# Fitting a nanobody to the helices of an Hpt domain

How does a binder grip a helical surface where acidic, basic and greasy side chains lie close together? Each charge it brings may meet a partner or a rival, and each bulky group needs room. The target here is an Hpt domain-containing protein from Geobacteraceae, and the binder is a nanobody.

Target sequence: MKNAEKSDRIVVQVDAEIQEAIPFFLELRKKNIAEIMTALNDKDYDQVKRLGHNIKGSGGSYGFDEVSRIGLDLETAALEQNDNAMRNLTGELEDYLARVEIVYV

Starting nanobody: QVQLQESGGGLVQPGGSLRLSCAASGFTFSLYSMRWYRQAPGEEREFVAFISIDGSYTNYADSVKGRFTISRDNGKNTLYLQMNSLKPEDTAVYFCVAIDLNFNQSWGQGTQVTVSS

Predicted starting complex, target first:
């Protein structure tokens, strides 16, 4: 049986009990993209560290472990002042947020 | 208004190469991440490649990894797809897609690529 659609979507299963919070959570992470890019352009690595820390803490409560991993890695890269790593991780978050598909269980 | 125009498609023999271009206008290109999608006759659209806003991160579908390269030139407002080692299964209409910071998508008109043995 051939599927009529090929998809690269990242499926995340989320507890239906918290469904109402998910659109707001995702909106904040999308705003984080612009905030990180602004901080990077200003070489404000302390701000990238703070944003990374907040992203790291946000994902586990909603079942978004990959978001938390990216946040941790961003915080680490900011402490090391590794500009290239921070830019690559921001791009990874862009791709993830564009591909994520939520399944409520 | 977002305008995207693909070009560079055509007929090519298996093993050949093509370079697709997507000319962008009507928006600030450097604030958008970009994707290539393709659609073969009778099939659904398929993800091909992604490039982040500043170009630092790329991702590819497994079927094209190692053969296709996505790139962007923000000075020319142009997205590219270099396609090498082309196969008959790469035959499709190829679309560029612009993704803004609110994650809204804008699609081009498409360009036909035909790989014929």
């Amino acid at each position: 049986m051939k599927n009529a659609e090929k998809s690269d979507r990242i499926v995340v299963q989320v507890d239906a009990e918290i469904q109402e919070a998910i659109p707001f959570f995702l909106e904040l992470r999308k705003k984080n993209i612009a905030e990180i890019m602004t901080a990077l352009n200003d070489k404000d690595y302390d701000q990238v560290k703070r944003l990374g820390h907040n992203i790291k803490g946000s994902g586990g409560s909603y079942g978004f472990d990959e978001v938390s991993r990216i946040g941790l890695d961003l915080e680490t890269a900011a402490l090391e002042q590794n500009d290239n790593a921070m830019r690559n991780l921001t791009g990874e978050l862009e791709d993830y947020l564009a591909r994520v598909e939520i399944v409520y269980v | 208004q977002v305008q995207l125009q693909e070009s560079g498609g055509g007929l090519v023999q298996p093993g050949g190469s093509l370079r697709l271009s997507c000319a962008a206008s009507g928006f600030t290109f450097s604030l958008y991440s970009m994707r290539w999608y393709r659609q073969a006759p009778g099939e659904e659209r398929e993800f091909v490649a992604f490039i982040s806003i500043d170009g630092s991160y790329t991702n590819y579908a497994d079927s094209v990894k190692g053969r296709f390269t996505i790139s962007r030139d923000n000075g020319k407002n142009t997205l590219y797809l270099q396609m090498n080692s082309l196969k008959p299964e790469d035959t499709a209409v190829y679309f560029c897609v612009a993704i803004d910071l609110n994650f809204n998508q804008s699609w081009g008109q498409g360009t036909q690529v035909t790989v014929s043995s």

Residues are numbered sequentially along each chain, without an antibody numbering scheme. All structures, and all verdicts on whether a swap strengthens, weakens or maintains binding, come from computation rather than experiment.

Each variant is compared with the parent, the best design so far. A swap is carried forward only where stated, and swaps always refer to the binder.

## N102D

Problem: What happens when N102D adds a negative charge to CDR3?

Solution: Predicted binding is essentially unchanged. N102 only grazes target K30, and the aspartate finds no lasting partner. Binder I53 also loses contact with target M37, at no evident cost.

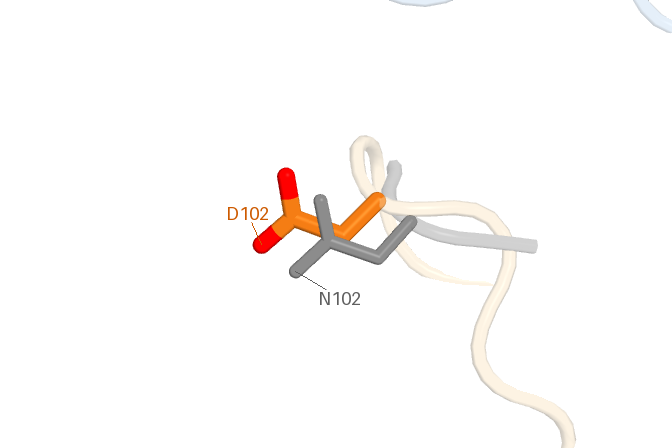
N102D, with no target residue near enough to draw; close-ups show the old side chain in gray, the new in orange and target residues in blue. These views use one predicted model apiece and draw its polar contacts as dashes; the text follows the consensus of the predictions, so the two can differ.

## S33R

Problem: How does S33R, a long cation in CDR1, fare?

Solution: The variant is far less likely to bind, by the model. The serine just brushes target E94. Arginine could in principle pair with that acid, but no reliable complex emerges, perhaps for lack of room.

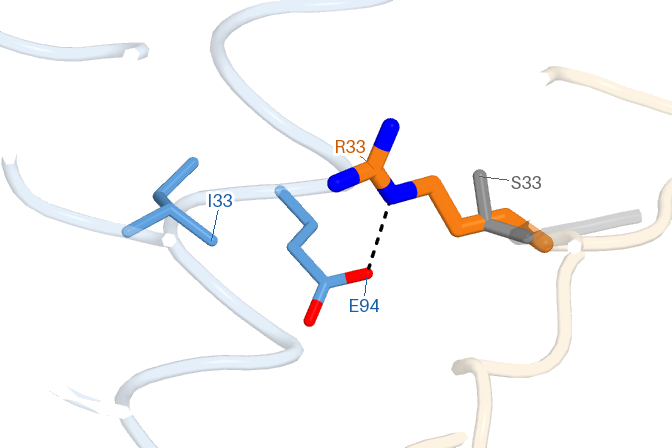
S33R near target I33 and E94.

## S52N

Problem: What does S52N, a modest enlargement in CDR2, do?

Solution: It is expected to hurt badly. S52 lightly touches target G91 and E94, and with asparagine the model cannot place the binder with confidence. Glycine lets a neighbor come very close to a helix, so the gap may be too narrow for an amide.

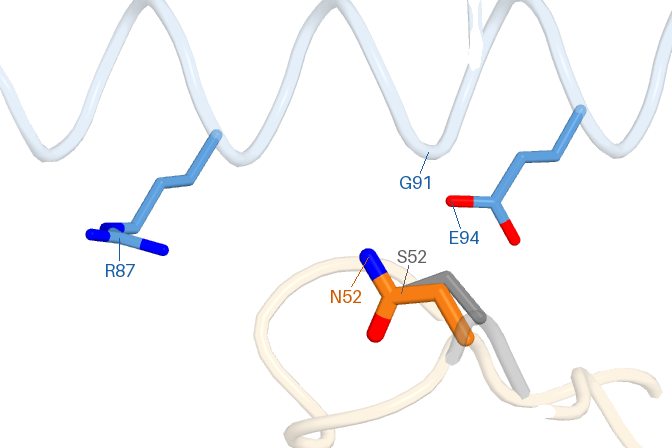
S52N laid onto the parent's pose, with target R87, G91 and E94.

## Y57G

Problem: What follows when Y57G removes a CDR2 side chain?

Solution: The variant is far inferior by the score. The tyrosine lies across target G91, E92 and D95, and without it no convincing binding arrangement is found. The ring probably provides a broad surface to seat against the helix.

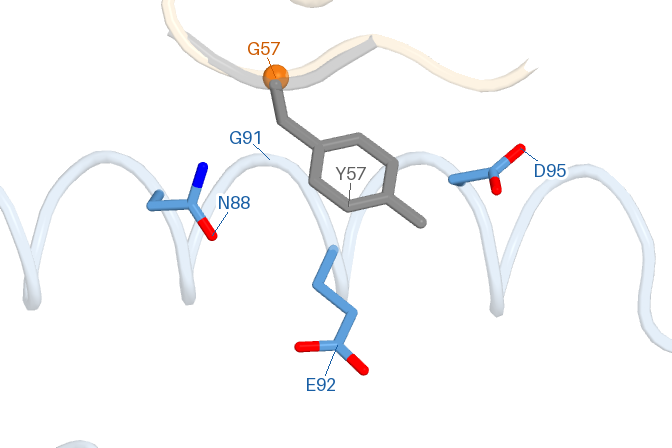
Y57G laid onto the parent's pose, with target N88, G91, E92 and D95.

## S56D

Problem: Does an acid suit CDR2 in S56D?

Solution: The modelled interaction gets much weaker. Aspartate still rests against target R87 and keeps the backbone hydrogen bond to target N88, but it loses serine's bond to the R87 backbone and forms no salt bridge. An unpaired charge so near binder D54 may be the main cost.

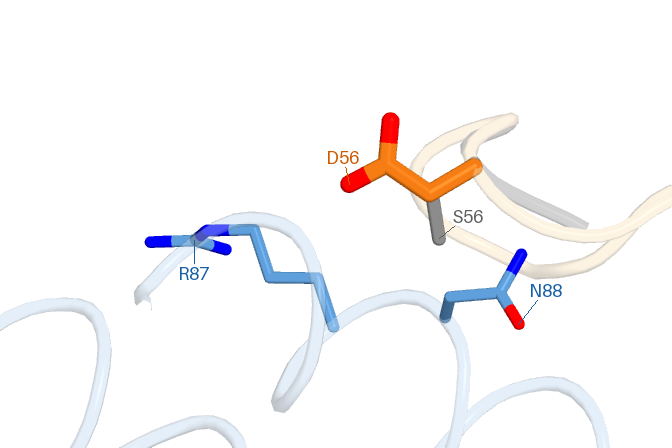
S56D beside target R87 and N88.

## D54I

Problem: D54I trades a CDR2 acid for a hydrocarbon. What results?

Solution: This swap is expected to hurt greatly. Isoleucine touches target R87 but cannot replace aspartate's salt bridge with it. Binder F50 and F103 also lose contact with target E94, and binder S56 loses its bond to target N88, suggesting that the charge pair steadies the wider interface.

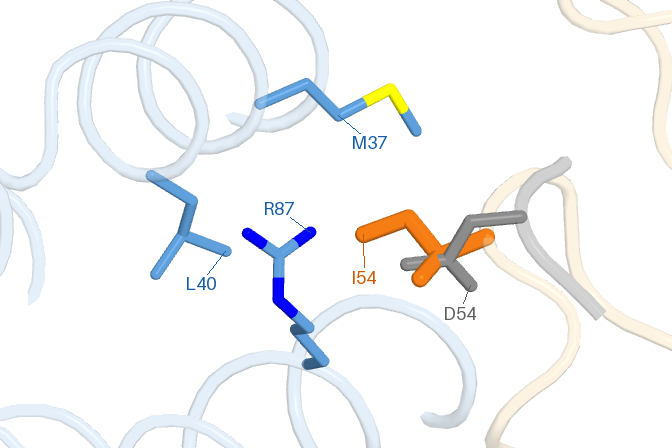
D54I with target M37, L40 and R87.

## F50I

Problem: What is the effect of F50I, a branched chain for a CDR2 ring?

Solution: By the model, binding becomes far less likely. Phenylalanine covers target E94 and D95, whereas isoleucine reaches only D95, and the binder shifts. Binder R35 loses its salt bridge to D95, and binder I53 its backbone hydrogen bond to E94. New contacts, from binder S33 to E94 and binder D54 to target R87, do not compensate.

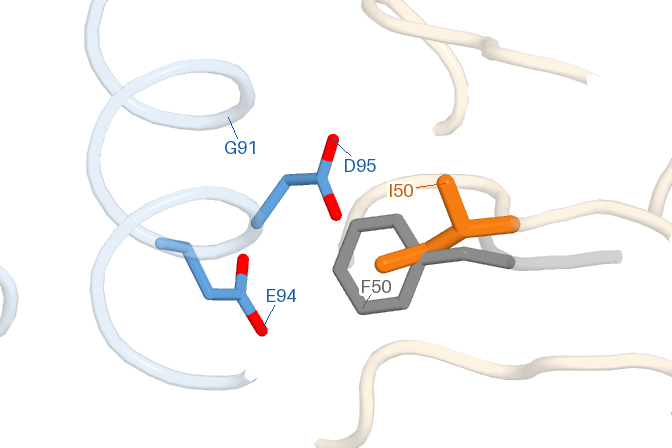
F50I facing target G91, E94 and D95.

## F103E

Problem: How does F103E, an acid for a CDR3 ring, compare?

Solution: The modelled interaction weakens. Phenylalanine nestles among target K30, E94, L97 and A98. Glutamate stays against K30 and A98 and gains a salt bridge with K30, but leaves E94 and L97. The ion pair apparently cannot repay the lost nonpolar contact.

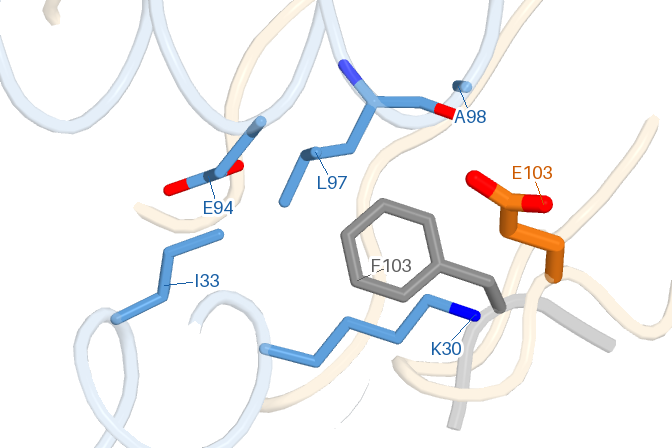
F103E among target K30, I33, E94, L97 and A98.

## F103Q

Problem: What about the neutral amide of F103Q?

Solution: It is inferior by the score. Glutamine reaches target K30, L97 and A98, though not E94. Since both charged and neutral polar chains fall short, this patch seems to prefer a large hydrophobic group.

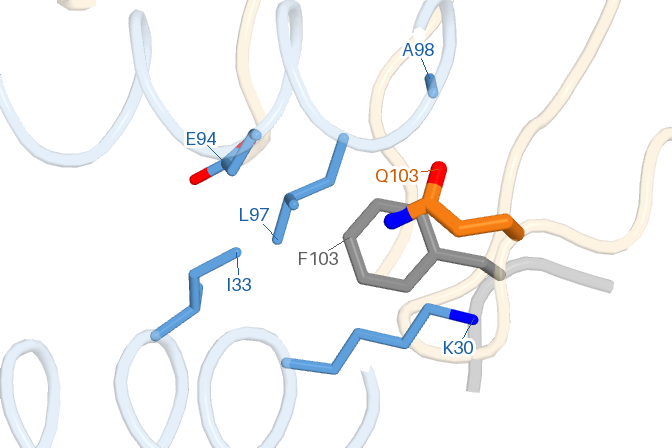
F103Q among target K30, I33, E94, L97 and A98.

## S52H

Problem: What does a ring do at this CDR2 position in S52H?

Solution: Predicted binding gets much weaker. Serine's light touch on target G91 and E94 gives way to a complex the model cannot settle. Histidine and asparagine are both larger than serine, which points to crowding.

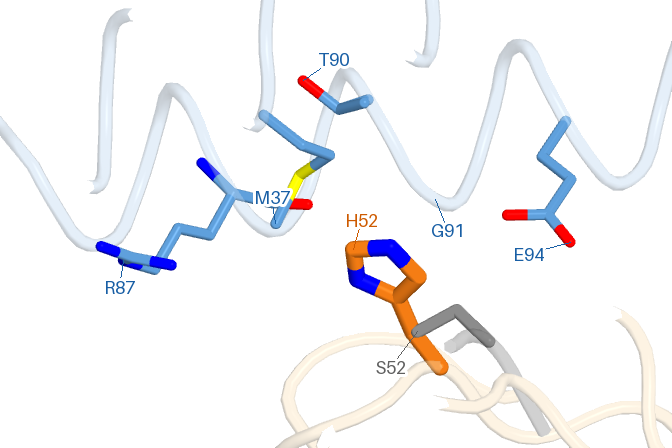
S52H with target M37, R87, T90, G91 and E94.

## S33E

Problem: How does CDR1 respond to an acid in S33E?

Solution: A large loss of binding is expected. No dependable complex forms, and glutamate would sit near target E94, which serine only skims. Repulsion may contribute, but arginine fares badly too, so size is the simpler shared explanation.

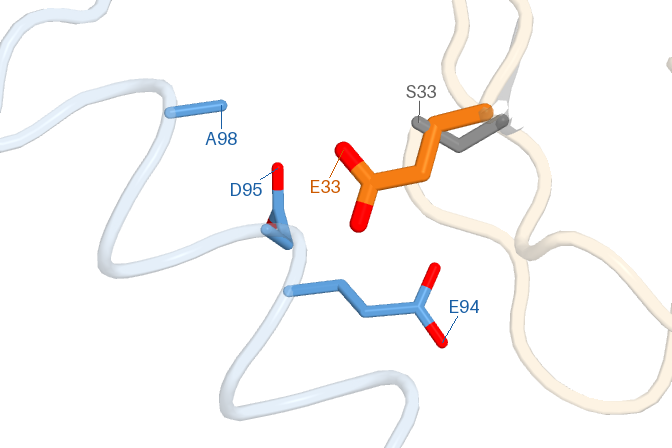
S33E laid onto the parent's pose, with target E94, D95 and A98.

## F50M

Problem: Can the flexible chain of F50M stand in for the CDR2 ring?

Solution: The variant is less likely to bind, by the model. Methionine keeps contact with target D95 but not E94, and binder I53 parts from target M37. The penalty is smaller than with isoleucine, yet both suggest that the ring's breadth matters.

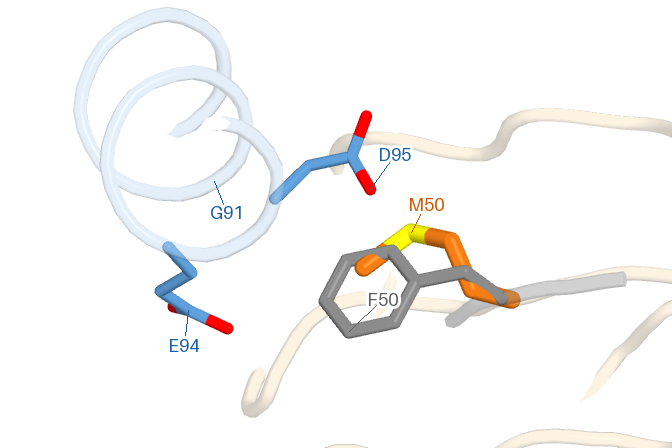
F50M facing target G91, E94 and D95.

## D100T

Problem: What comes of removing a CDR3 charge with D100T?

Solution: It is expected to hurt. Neither residue makes a lasting contact with the target. Binder I53 loses target M37, but that also happens harmlessly with N102D, so the contacts do not explain this result.

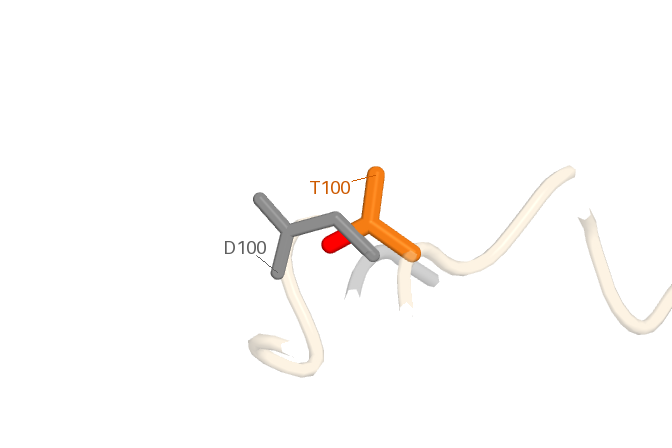
D100T, with no target residue near enough to draw.

## Y57R

Problem: Y57R puts a cation in place of a CDR2 tyrosine. How does it do?

Solution: The score rates it far inferior. Although target E92 and D95 are acidic, arginine yields no trustworthy complex. Together with Y57G, this suggests that the flat ring over target G91 matters more than length or complementary charge.

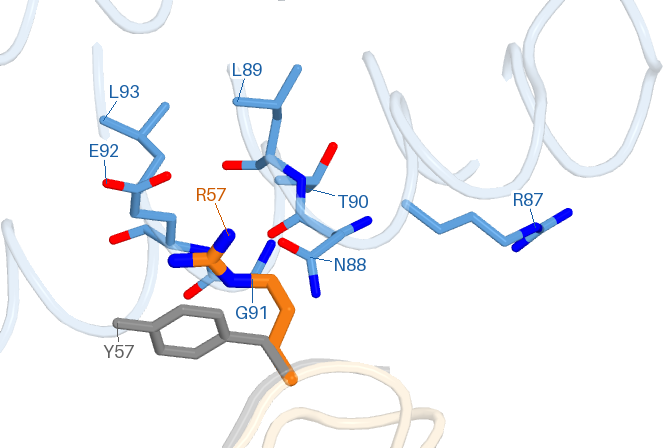
Y57R laid onto the parent's pose, with target R87 through L93.

## R35K

Problem: What does exchanging one CDR1 cation for another in R35K do?

Solution: The modelled interaction gets stronger. Arginine forms salt bridges with target D8 and D95 but also presses against the positive target R99. Lysine keeps only the bridge to D8, in a target loop. Relief from repulsion plausibly outweighs the lost bridge. This variant becomes the parent.

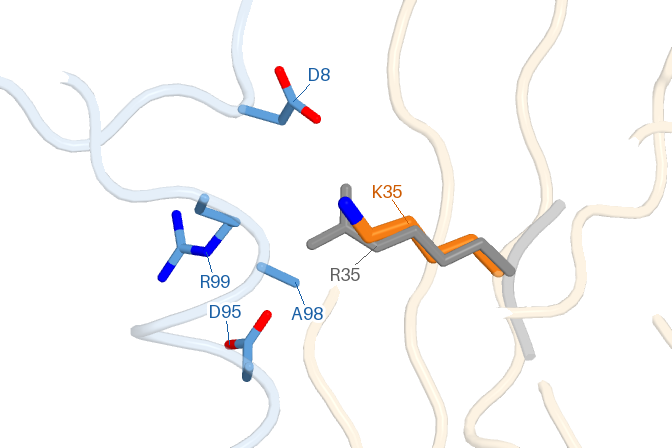
R35K with target D8, D95, A98 and R99.

## D54E

Problem: What changes when D54E lengthens the CDR2 acid?

Solution: Predicted binding stays about level. Glutamate preserves the salt bridge to target R87 and touches target M37, while binder L101 meets target I33. Set beside D54I, this suggests that charge matters more than exact length. The parent keeps D54.

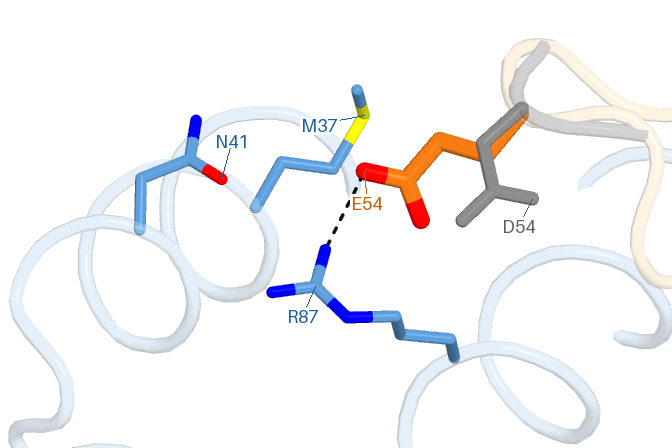
D54E with target M37, N41 and R87.

## S56F

Problem: How does an aromatic ring fare in CDR2 with S56F?

Solution: The swap is expected to help. Phenylalanine gives up serine's hydrogen bond to the backbone of target R87, but lies against both R87 and target N84 and keeps the backbone bond to target N88. Binder D54 takes over from I53 in touching target M37. The wider coverage probably drives the gain, and this variant is the new parent.

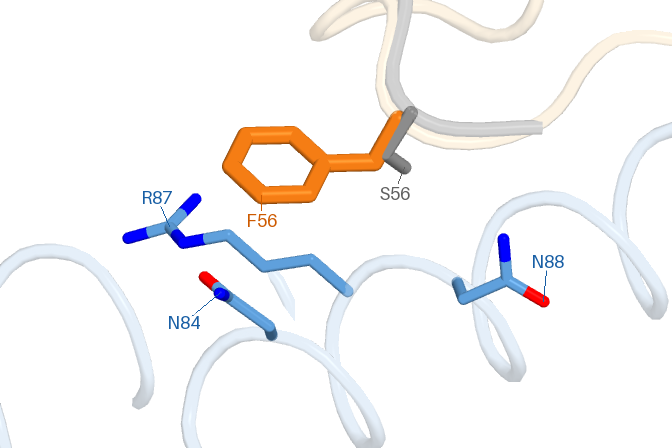
S56F beside target N84, R87 and N88.

## F56G

Problem: What happens when F56G reduces that position to glycine?

Solution: The modelled interaction gets weaker. The backbone bond to target N88 survives, but contact with target N84 and R87 disappears. This supports a role for the ring itself, though glycine may also loosen the loop. F56 stays.

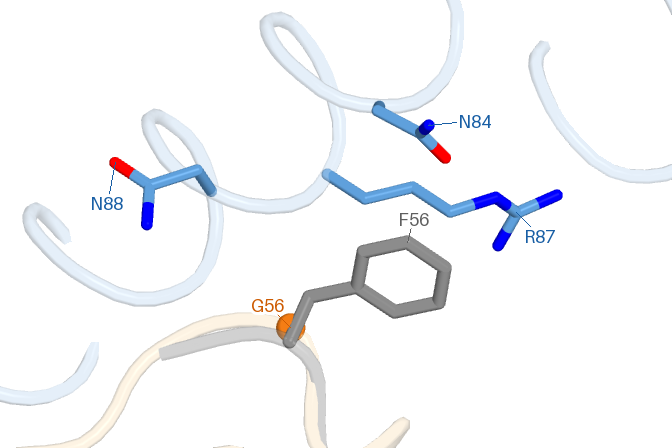
F56G beside target N84, R87 and N88.

## Q105L

Problem: What is the effect of Q105L, a hydrophobic swap in CDR3?

Solution: The variant is superior by the score and becomes the parent. Neither glutamine nor leucine stays in touch with the target, so the contacts offer no explanation.

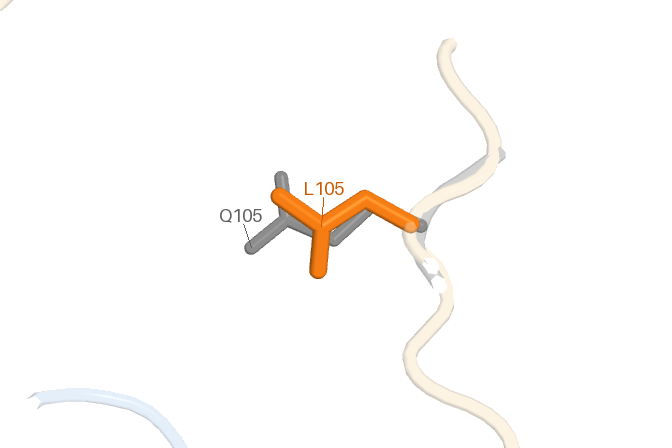
Q105L, with no target residue near enough to draw.

## What this target wants from a binder

The best design carries R35K, S56F and Q105L. It is far superior to the start by the score, and its interface is predicted with confidence.

Final nanobody: QVQLQESGGGLVQPGGSLRLSCAASGFTFSLYSMKWYRQAPGEEREFVAFISIDGFYTNYADSVKGRFTISRDNGKNTLYLQMNSLKPEDTAVYFCVAIDLNFNLSWGQGTQVTVSS

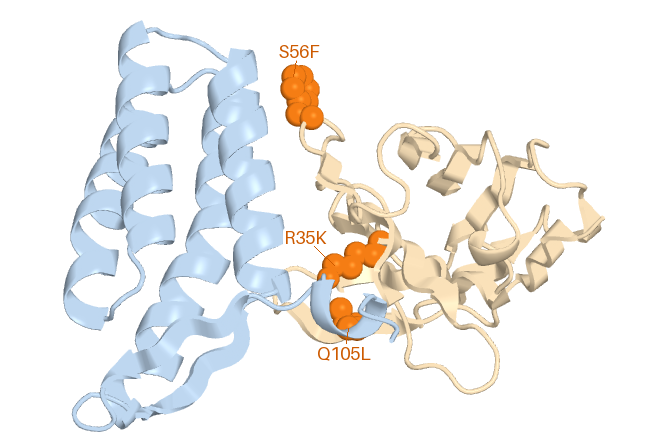
The final complex, with the target in pale blue, the binder in pale orange and the side chains that differ from the start as orange spheres.

The predictions favor aromatic rings laid along the target's helices. Binder F50 covers target E94 and D95, binder F56 covers target N84 and R87, and binder Y57 spans target N88, G91, E92 and D95. Binder F103 occupies the patch formed by target K30, E94, L97 and A98.

They also favor carefully placed charges: an acid of either length at binder position 54 for target R87, and lysine at binder position 35 to reach target D8 while staying clear of target R99. Leucine is preferred to glutamine at binder position 105, and aspartate to threonine at 100, for reasons the contacts leave open.

In the final model, binder Y37 and F47 also meet target D8, binder Y57 and N59 hydrogen-bond to target D95, and the backbone at binder I53 bonds to target E94.

The predictions argue against enlarging binder S33 or S52, placing an acid at binder position 56, or giving up an interface ring for a smaller or charged side chain, even when an opposite charge lies nearby.